The target is a helix-turn-helix domain-containing protein from Clostridium, possibly just one domain of it, and the binder is a 77-residue minibinder with three helices.

Target sequence: MSRKSKVSTEIKVQAVEDYLRGIKSLSEISNELNIYKSAISAWVRKYKTFGKEGLLNKGYNISYSAQLKTQ

Starting binder sequence: SLLDRQDAELDALAAEFRDRLKAAGLSKKDVRENLRNIKNFIGDMAAEYGVPSEKGFRKMLRKIRAFGDRVIAEAAQ

Predicted starting complex, target first:
Amino acid sequence: MSRKSKVSTEIKVQAVEDYLRGIKSLSEISNELNIYKSAISAWVRKYKTFGKEGLLNKGYNISYSAQLKTQ
Amino acid sequence: SLLDRQDAELDALAAEFRDRLKAAGLSKKDVRENLRNIKNFIGDMAAEYGVPSEKGFRKMLRKIRAFGDRVIAEAAQ
């Protein structure tokens, strides 16, 4: 059995781009991925701010990311 | 569904924090900025948890409440 893993960066990018192009709604993506809509909204914000690199599965430095977004 | 209910709970929690920030007497700008930080934290927490579960969601909510409470306490100084 493979380990439980996070959503891959490639899947996040596809989801965000489908949303921004108007192909899928947040609800559609949420149901397809079984992921909270607020998580997908955060992906959209990070993508708009940092591009694909904002969606990398790096270390968990959450407070730092929020502060950078507000500058 | 479980996902839909938990998404609604996250929305309600964000609204609670907005009301508490307003009640603390912050300007409209400061409410907006602090609420944005809280919503970003909610999204980051939601993104870190995998398949929705009741136990995982309750743990996530405790972390979100702790963060939001700290944001409000610091903003109200």

The site centers on the target's Asn34, Ile35 and Tyr36, which form a loop, and on the following helix, from Lys37 to Lys46. All structures and binding effects described here are computed, and none has been measured in a laboratory.

Trial 1 is E48Q/P52A. The binder's Glu48, in helix 2, forms a salt bridge with target Lys6, while its loop residue Pro52 rests against target Asn34 and Tyr36. Relative to the starting design, the pair makes the predicted interaction much weaker, and it is dropped. No reliable binding pose emerges. Losing a charge, a rigid loop residue or both could be responsible.

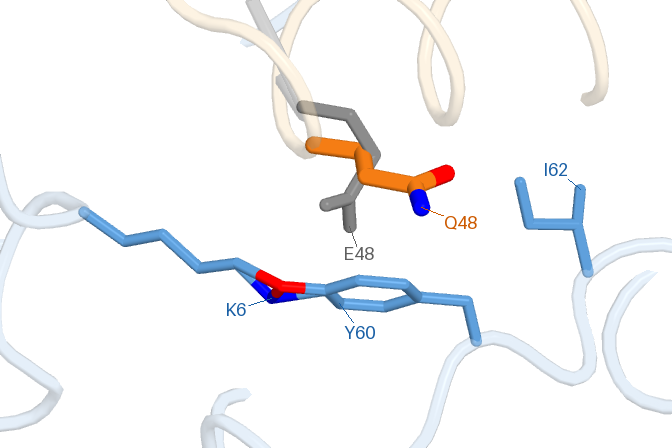
E48Q is overlaid on the earlier pose near target Lys6, Tyr60 and Ile62, with the old side chain gray, the new one orange and target residues blue. Each close-up shows one of several predicted models, with close polar atoms joined by dashes; the text follows the consensus of the predictions, so the two can differ.

Trial 2 is D7Q/A47D. The binder's Asp7, in helix 1, lies against target Tyr36 and Lys37 and hydrogen-bonds to the Lys37 backbone; its Ala47, in helix 2, touches target Ala39. The expectation is that D7Q/A47D strengthens binding, so both changes are carried forward. Gln7 keeps the Lys37 backbone bond and also bonds to the backbone and side chain of target Ser38. Asp47 forms a salt bridge with target Lys12 and a hydrogen bond with target Trp43. Glutamine's reach and aspartate's charge both plausibly help, but neither can be credited alone.

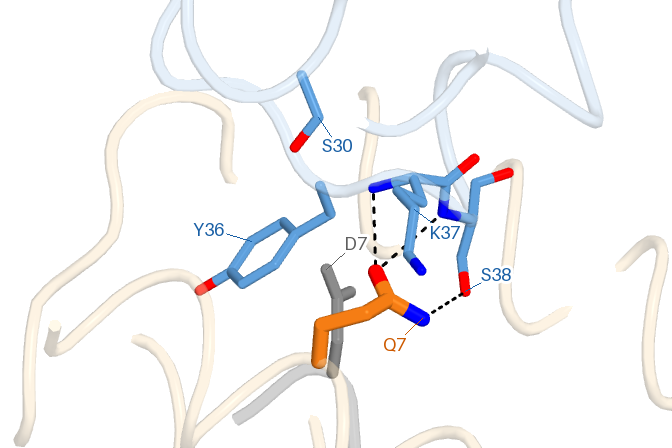
D7Q is shown with target Ser30, Tyr36, Lys37 and Ser38.

Trial 3 is I42Y/A46W, both in helix 2. The binder's Ile42 only grazes target Ser38, whereas its Ala46 sits against target Tyr36, Ser38 and Ala39. Carrying these changes, the modelled complex appears far less stable than the best design so far, and they are discarded. The binder has no dependable pose, perhaps because the helix lies too close to the target to accommodate one or both rings.

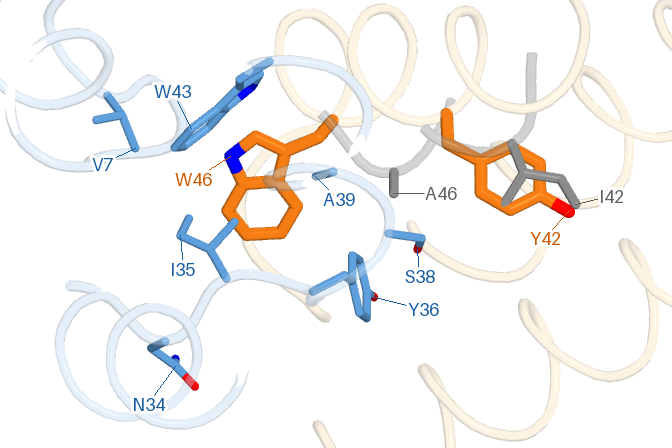
I42Y/A46W is shown with target residues including Tyr36, Ser38, Ala39 and Trp43.

Trial 4 is G43D. The binder's Gly43, in helix 2, makes only glancing contact with target Ser38, Ala39 and Ala42. G43D is a predicted gain for binding and joins D7Q/A47D in the best design so far. Asp43 packs against target Ser38 and Ala42. The pose shifts, giving up the hydrogen bond from binder Asn40 to target Arg45 and the salt bridge from binder Asp47 to target Lys12. A short side chain probably fills space that glycine left empty, and replacing glycine may also steady the helix.

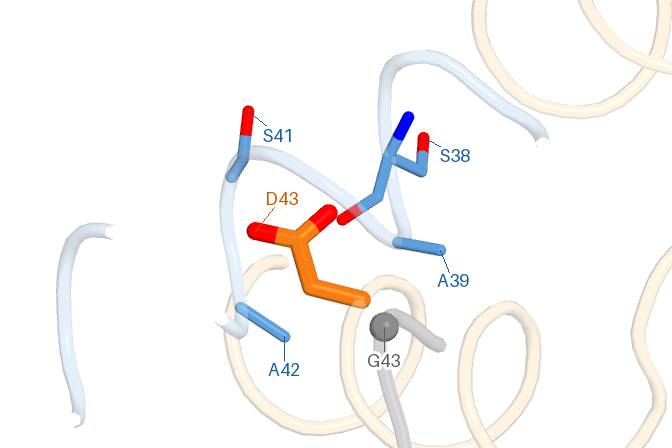
G43D is shown with target Ser38, Ala39, Ser41 and Ala42.

Trial 5 is K39R. The binder's Lys39, in helix 2, has no lasting contact with the target. On this prediction, K39R would leave binding about the same, and it is not kept. Arg39 hydrogen-bonds to target Ser38, but such a bond may barely repay the cost of displacing water and restraining a flexible side chain.

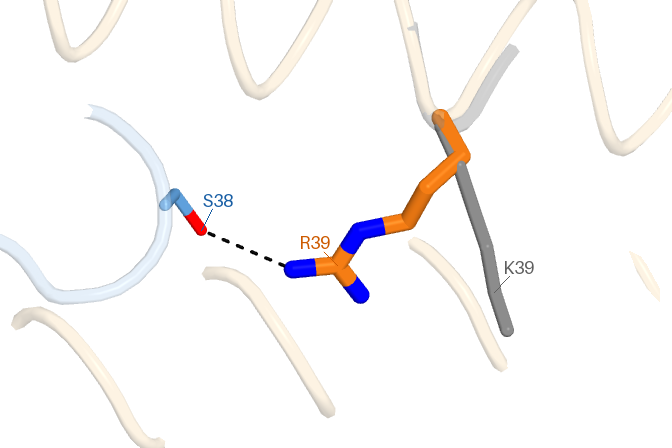
K39R is shown with target Ser38.

Trial 6 is L3E/L10I, both in helix 1. The binder's Leu3 covers target Asn34, Ile35 and Tyr36, and its Leu10 also touches Tyr36. Relative to the best design so far, the pair makes the predicted interaction much weaker and is set aside. Both new residues still touch Tyr36, but Glu3 leaves Asn34 and Ile35 to hydrogen-bond with target Ser30 and the Lys37 backbone. The pose moves, and binder Gln7 loses its bonds to the target backbone. Salt bridges gained by helix 2 apparently cannot compensate for this disruption.

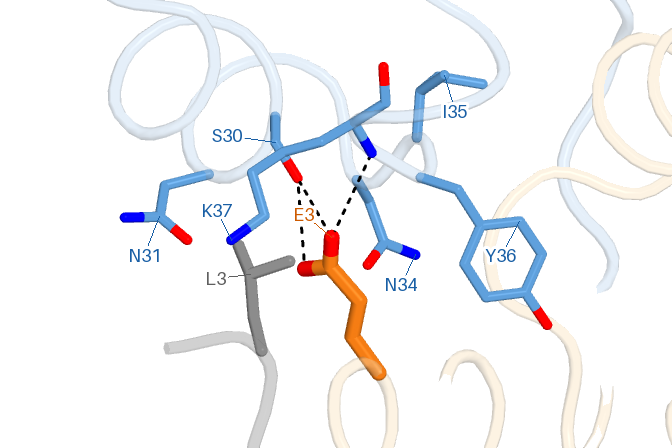
L3E is shown with target Ser30, Asn31 and the stretch from Asn34 to Lys37.

Trial 7 is K39R/V51I. The binder's Lys39 has no steady partner, and its loop residue Val51 leans on target Tyr36. My guess from the modelling is that the pair leaves binding essentially unchanged, so neither change is adopted. Arg39 again bonds to target Ser38, and Ile51 packs against target Asn34 instead of Tyr36, which looks like an even trade.

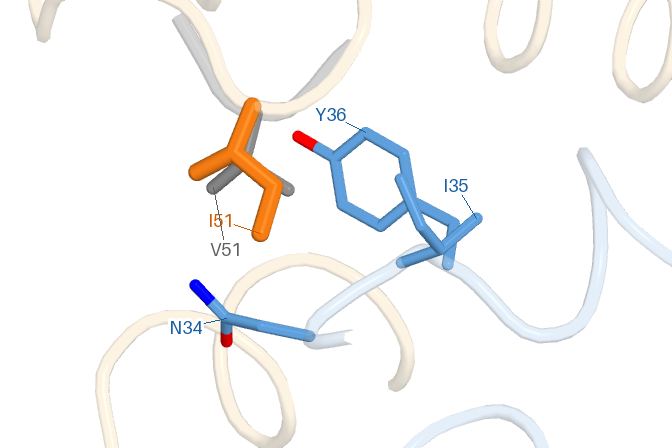
V51I is shown with target Asn34, Ile35 and Tyr36, with the old binder overlaid on the new pose.

Trial 8 is E48P. In the best design so far, binder Glu48 no longer holds a steady target contact. Carrying E48P, the modelled complex appears less stable, so glutamate stays. The pose shifts, and Pro48 merely brushes target Lys4, Ser5 and Lys6. The change may remove a loose attraction to the target's positively charged N-terminal segment, and proline could also distort the helix.

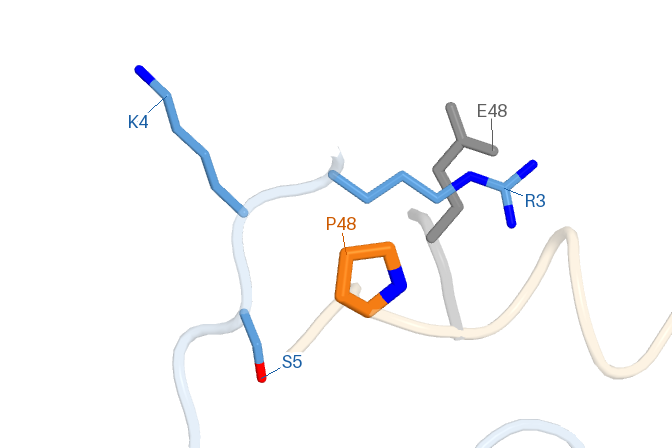
E48P is shown with target Arg3, Lys4 and Ser5, with the old binder overlaid on the new pose.

Trial 9 is Q7N/D43N. The binder's Gln7 hydrogen-bonds to target Lys37 and Ser38, and its Asp43 rests on target Ser38 and Ala42. The pair is computed to be roughly binding-neutral and is not retained. Asn7 keeps the Lys37 backbone bond and swaps Ser38 for target Ser30, while Asn43 packs as aspartate did. Elsewhere, a salt bridge forms between binder Asp11 and target Lys37, and one breaks between binder Asp44 and target Lys46. Size may matter more than charge at binder position 43, although offsetting effects are possible.

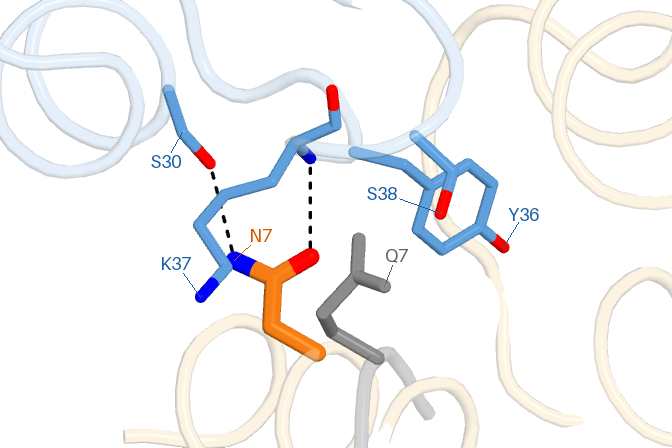
Q7N is shown with target Ser30, Tyr36, Lys37 and Ser38.

Trial 10 is D30K. The binder's Asp30, in helix 2, has no regular contact with the target. On this prediction, D30K would make little difference to binding, and it is left out. Lys30 finds no partner either, so the position is probably too remote for a charge reversal to matter.

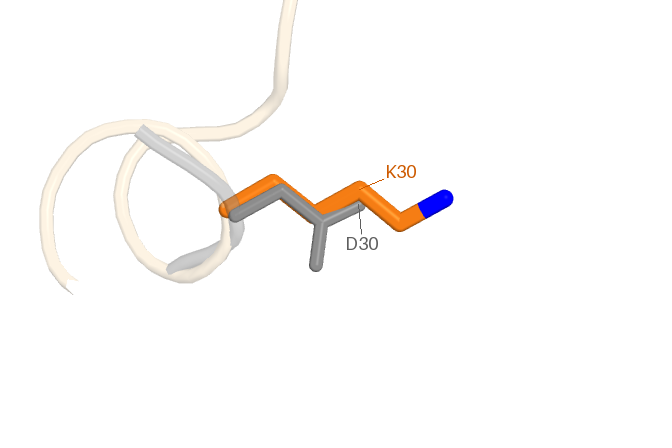
D30K is shown with no target residue close enough to be drawn.

Trial 11 is L10I alone, at the binder leucine that touches target Tyr36. Relative to the best design so far, it makes the predicted interaction neither stronger nor weaker, and leucine remains. Ile10 preserves the contact, suggesting that either hydrophobic shape serves. This points to L3E as the likely main cause of the large loss in trial 6.

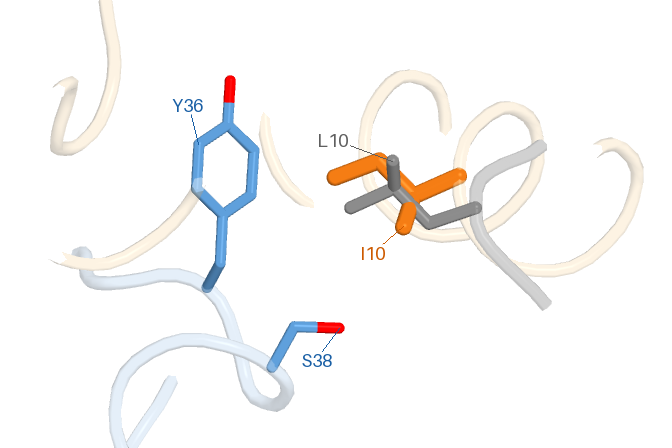
L10I is shown with target Tyr36 and Ser38.

Trial 12 is Q6F/Q7T. The binder's Gln6, in helix 1, both packs against and hydrogen-bonds to target Tyr36, while its Gln7 bonds to target Lys37 and Ser38. The expectation is that the pair weakens binding, and it is rejected. Phe6 retains the packing without the hydrogen bond, and Thr7 scarcely reaches Tyr36 and Lys37. Binder Leu3 also loses target Ile35, and binder Leu10 loses Tyr36. The missing hydrogen bonds probably loosen helix 1, though the two changes cannot be separated.

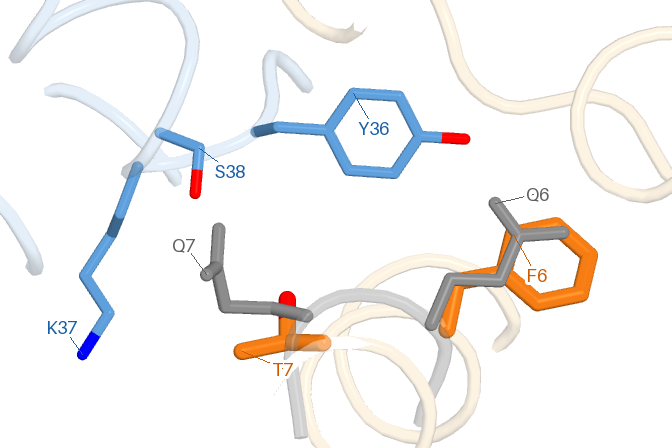
Q6F/Q7T is shown with target Tyr36, Lys37 and Ser38.

Trial 13 is L3F, at the binder leucine covering target Asn34, Ile35 and Tyr36. Carrying L3F, the modelled complex appears less stable than the best design so far, which keeps its leucine. Phe3 touches the same residues, but binder Gln7 trades its bonds to target Ser38 for one to Ser30, and binder Met60 loses Tyr36. The larger ring seems to disturb how its neighbors fit.

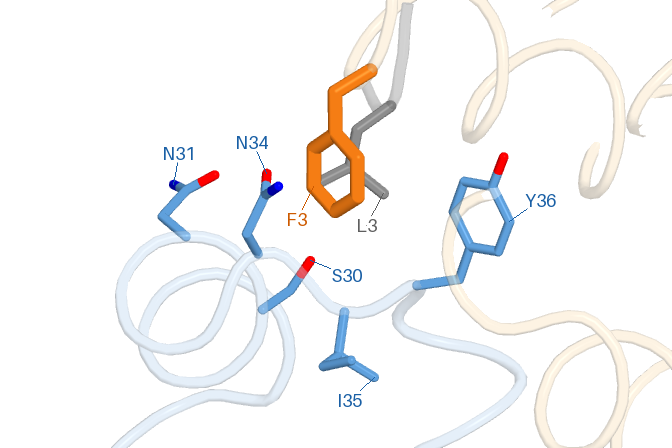
L3F is shown with target Ser30, Asn31, Asn34, Ile35 and Tyr36.

Trial 14 is Q7Y, replacing the binder glutamine that bonds to target Lys37 and Ser38. Q7Y is a predicted loss for binding and is not kept. Tyr7 packs on Tyr36 and Lys37 and retains the Lys37 backbone bond, but no longer bonds to Ser38. Since asparagine gave up Ser38 without a net penalty, bulk is the likelier problem: binder Leu3 comes away from target Asn34 and Ile35, and binder Leu10 from Tyr36.

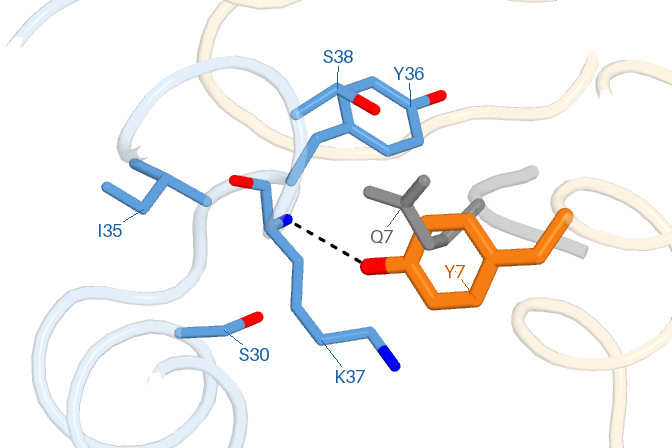
Q7Y is shown with target Ser30 and the stretch from Ile35 to Ser38.

Trial 15 is E48Q alone, at the binder glutamate with no fixed partner. On this prediction, E48Q would make binding weaker, so it is dropped. Gln48 touches target Arg3 and Tyr60, and binder Asp47 regains its salt bridge to target Lys12, so the contacts do not explain the loss. Every replacement tried here removes a negative charge, which suggests a diffuse attraction to this lysine-rich target.

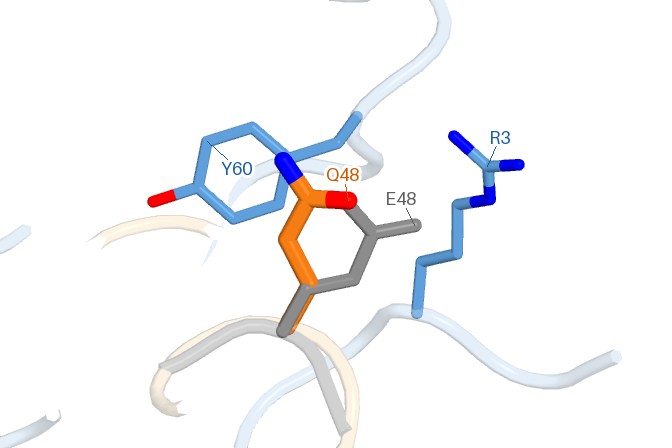
E48Q is shown with target Arg3 and Tyr60, with the old binder overlaid on the new pose.

Trial 16 is A46M, at the binder alanine that sits against target Tyr36, Ser38 and Ala39. Relative to the best design so far, it makes the predicted interaction much weaker and is discarded. No credible pose is found. Even a flexible side chain seems too large here, so the tryptophan may have been enough to cause the loss in trial 3.

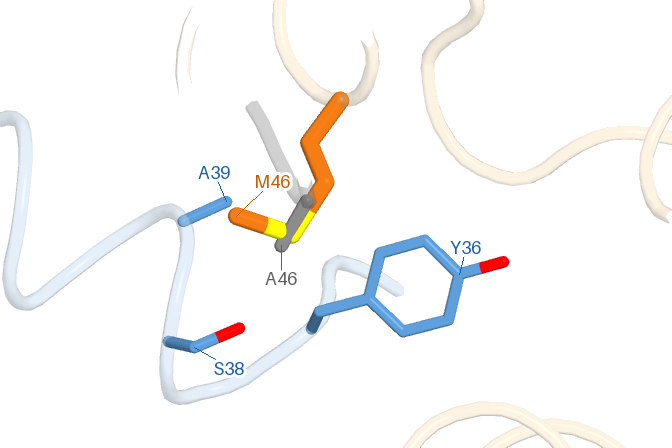
A46M is shown with target Tyr36, Ser38 and Ala39.

Trial 17 is A46T, at the same binder alanine. My guess from the modelling is that A46T greatly weakens binding, and alanine stays. Thr46 touches target Tyr36 but not Ser38 or Ala39, and binder Leu3, Gln7 and Asn40 each lose some packing, even as helix 2 gains salt bridges. A modest branched side chain is probably enough to keep the helix from seating closely.

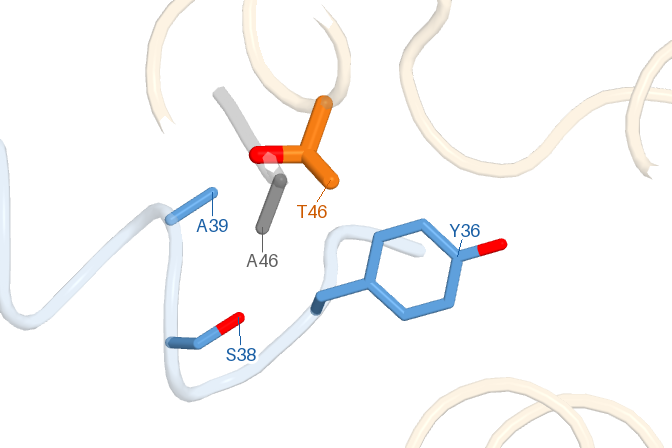
A46T is shown with target Tyr36, Ser38 and Ala39.

The best design overall is the one from trial 4, carrying D7Q/G43D/A47D. It is predicted to bind far better than the starting design, and its interface is modelled with confidence.

Final binder sequence: SLLDRQQAELDALAAEFRDRLKAAGLSKKDVRENLRNIKNFIDDMADEYGVPSEKGFRKMLRKIRAFGDRVIAEAAQ

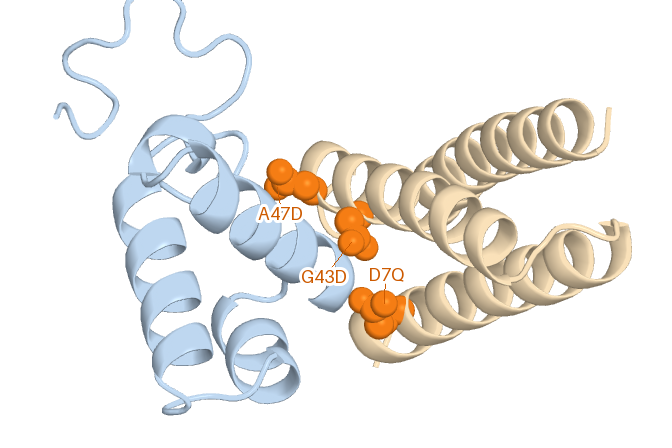
The whole final complex is shown with the target pale blue, the binder pale orange and the side chains changed by D7Q/G43D/A47D as orange spheres.

The predictions favor a binder that surrounds target Tyr36, here with Leu3, Gln6, Leu10, Ala46, Val51, Pro52, Phe57 and Met60. Fit matters most at binder position 46, where alanine outperforms everything tried, and at position 3, where leucine is preferred to an aromatic or acidic residue. Positions 10 and 51 tolerate isoleucine. Binder position 7 favors an amide, glutamine or perhaps asparagine, that can hydrogen-bond to the target backbone at Lys37.

Along binder helix 2, the predictions favor a short polar side chain at position 43, against target Ser38 and Ala42, and acidic residues nearby. Asp44 pairs with target Arg45 and Lys46, Asp47 with target Lys46 and Trp43, and Glu48 is worth keeping even without a steady partner. The changes to avoid are enlarging binder position 46, putting aromatic rings at positions 3 or 7, neutralizing position 48, and trading close packing around target Tyr36 for extra salt bridges.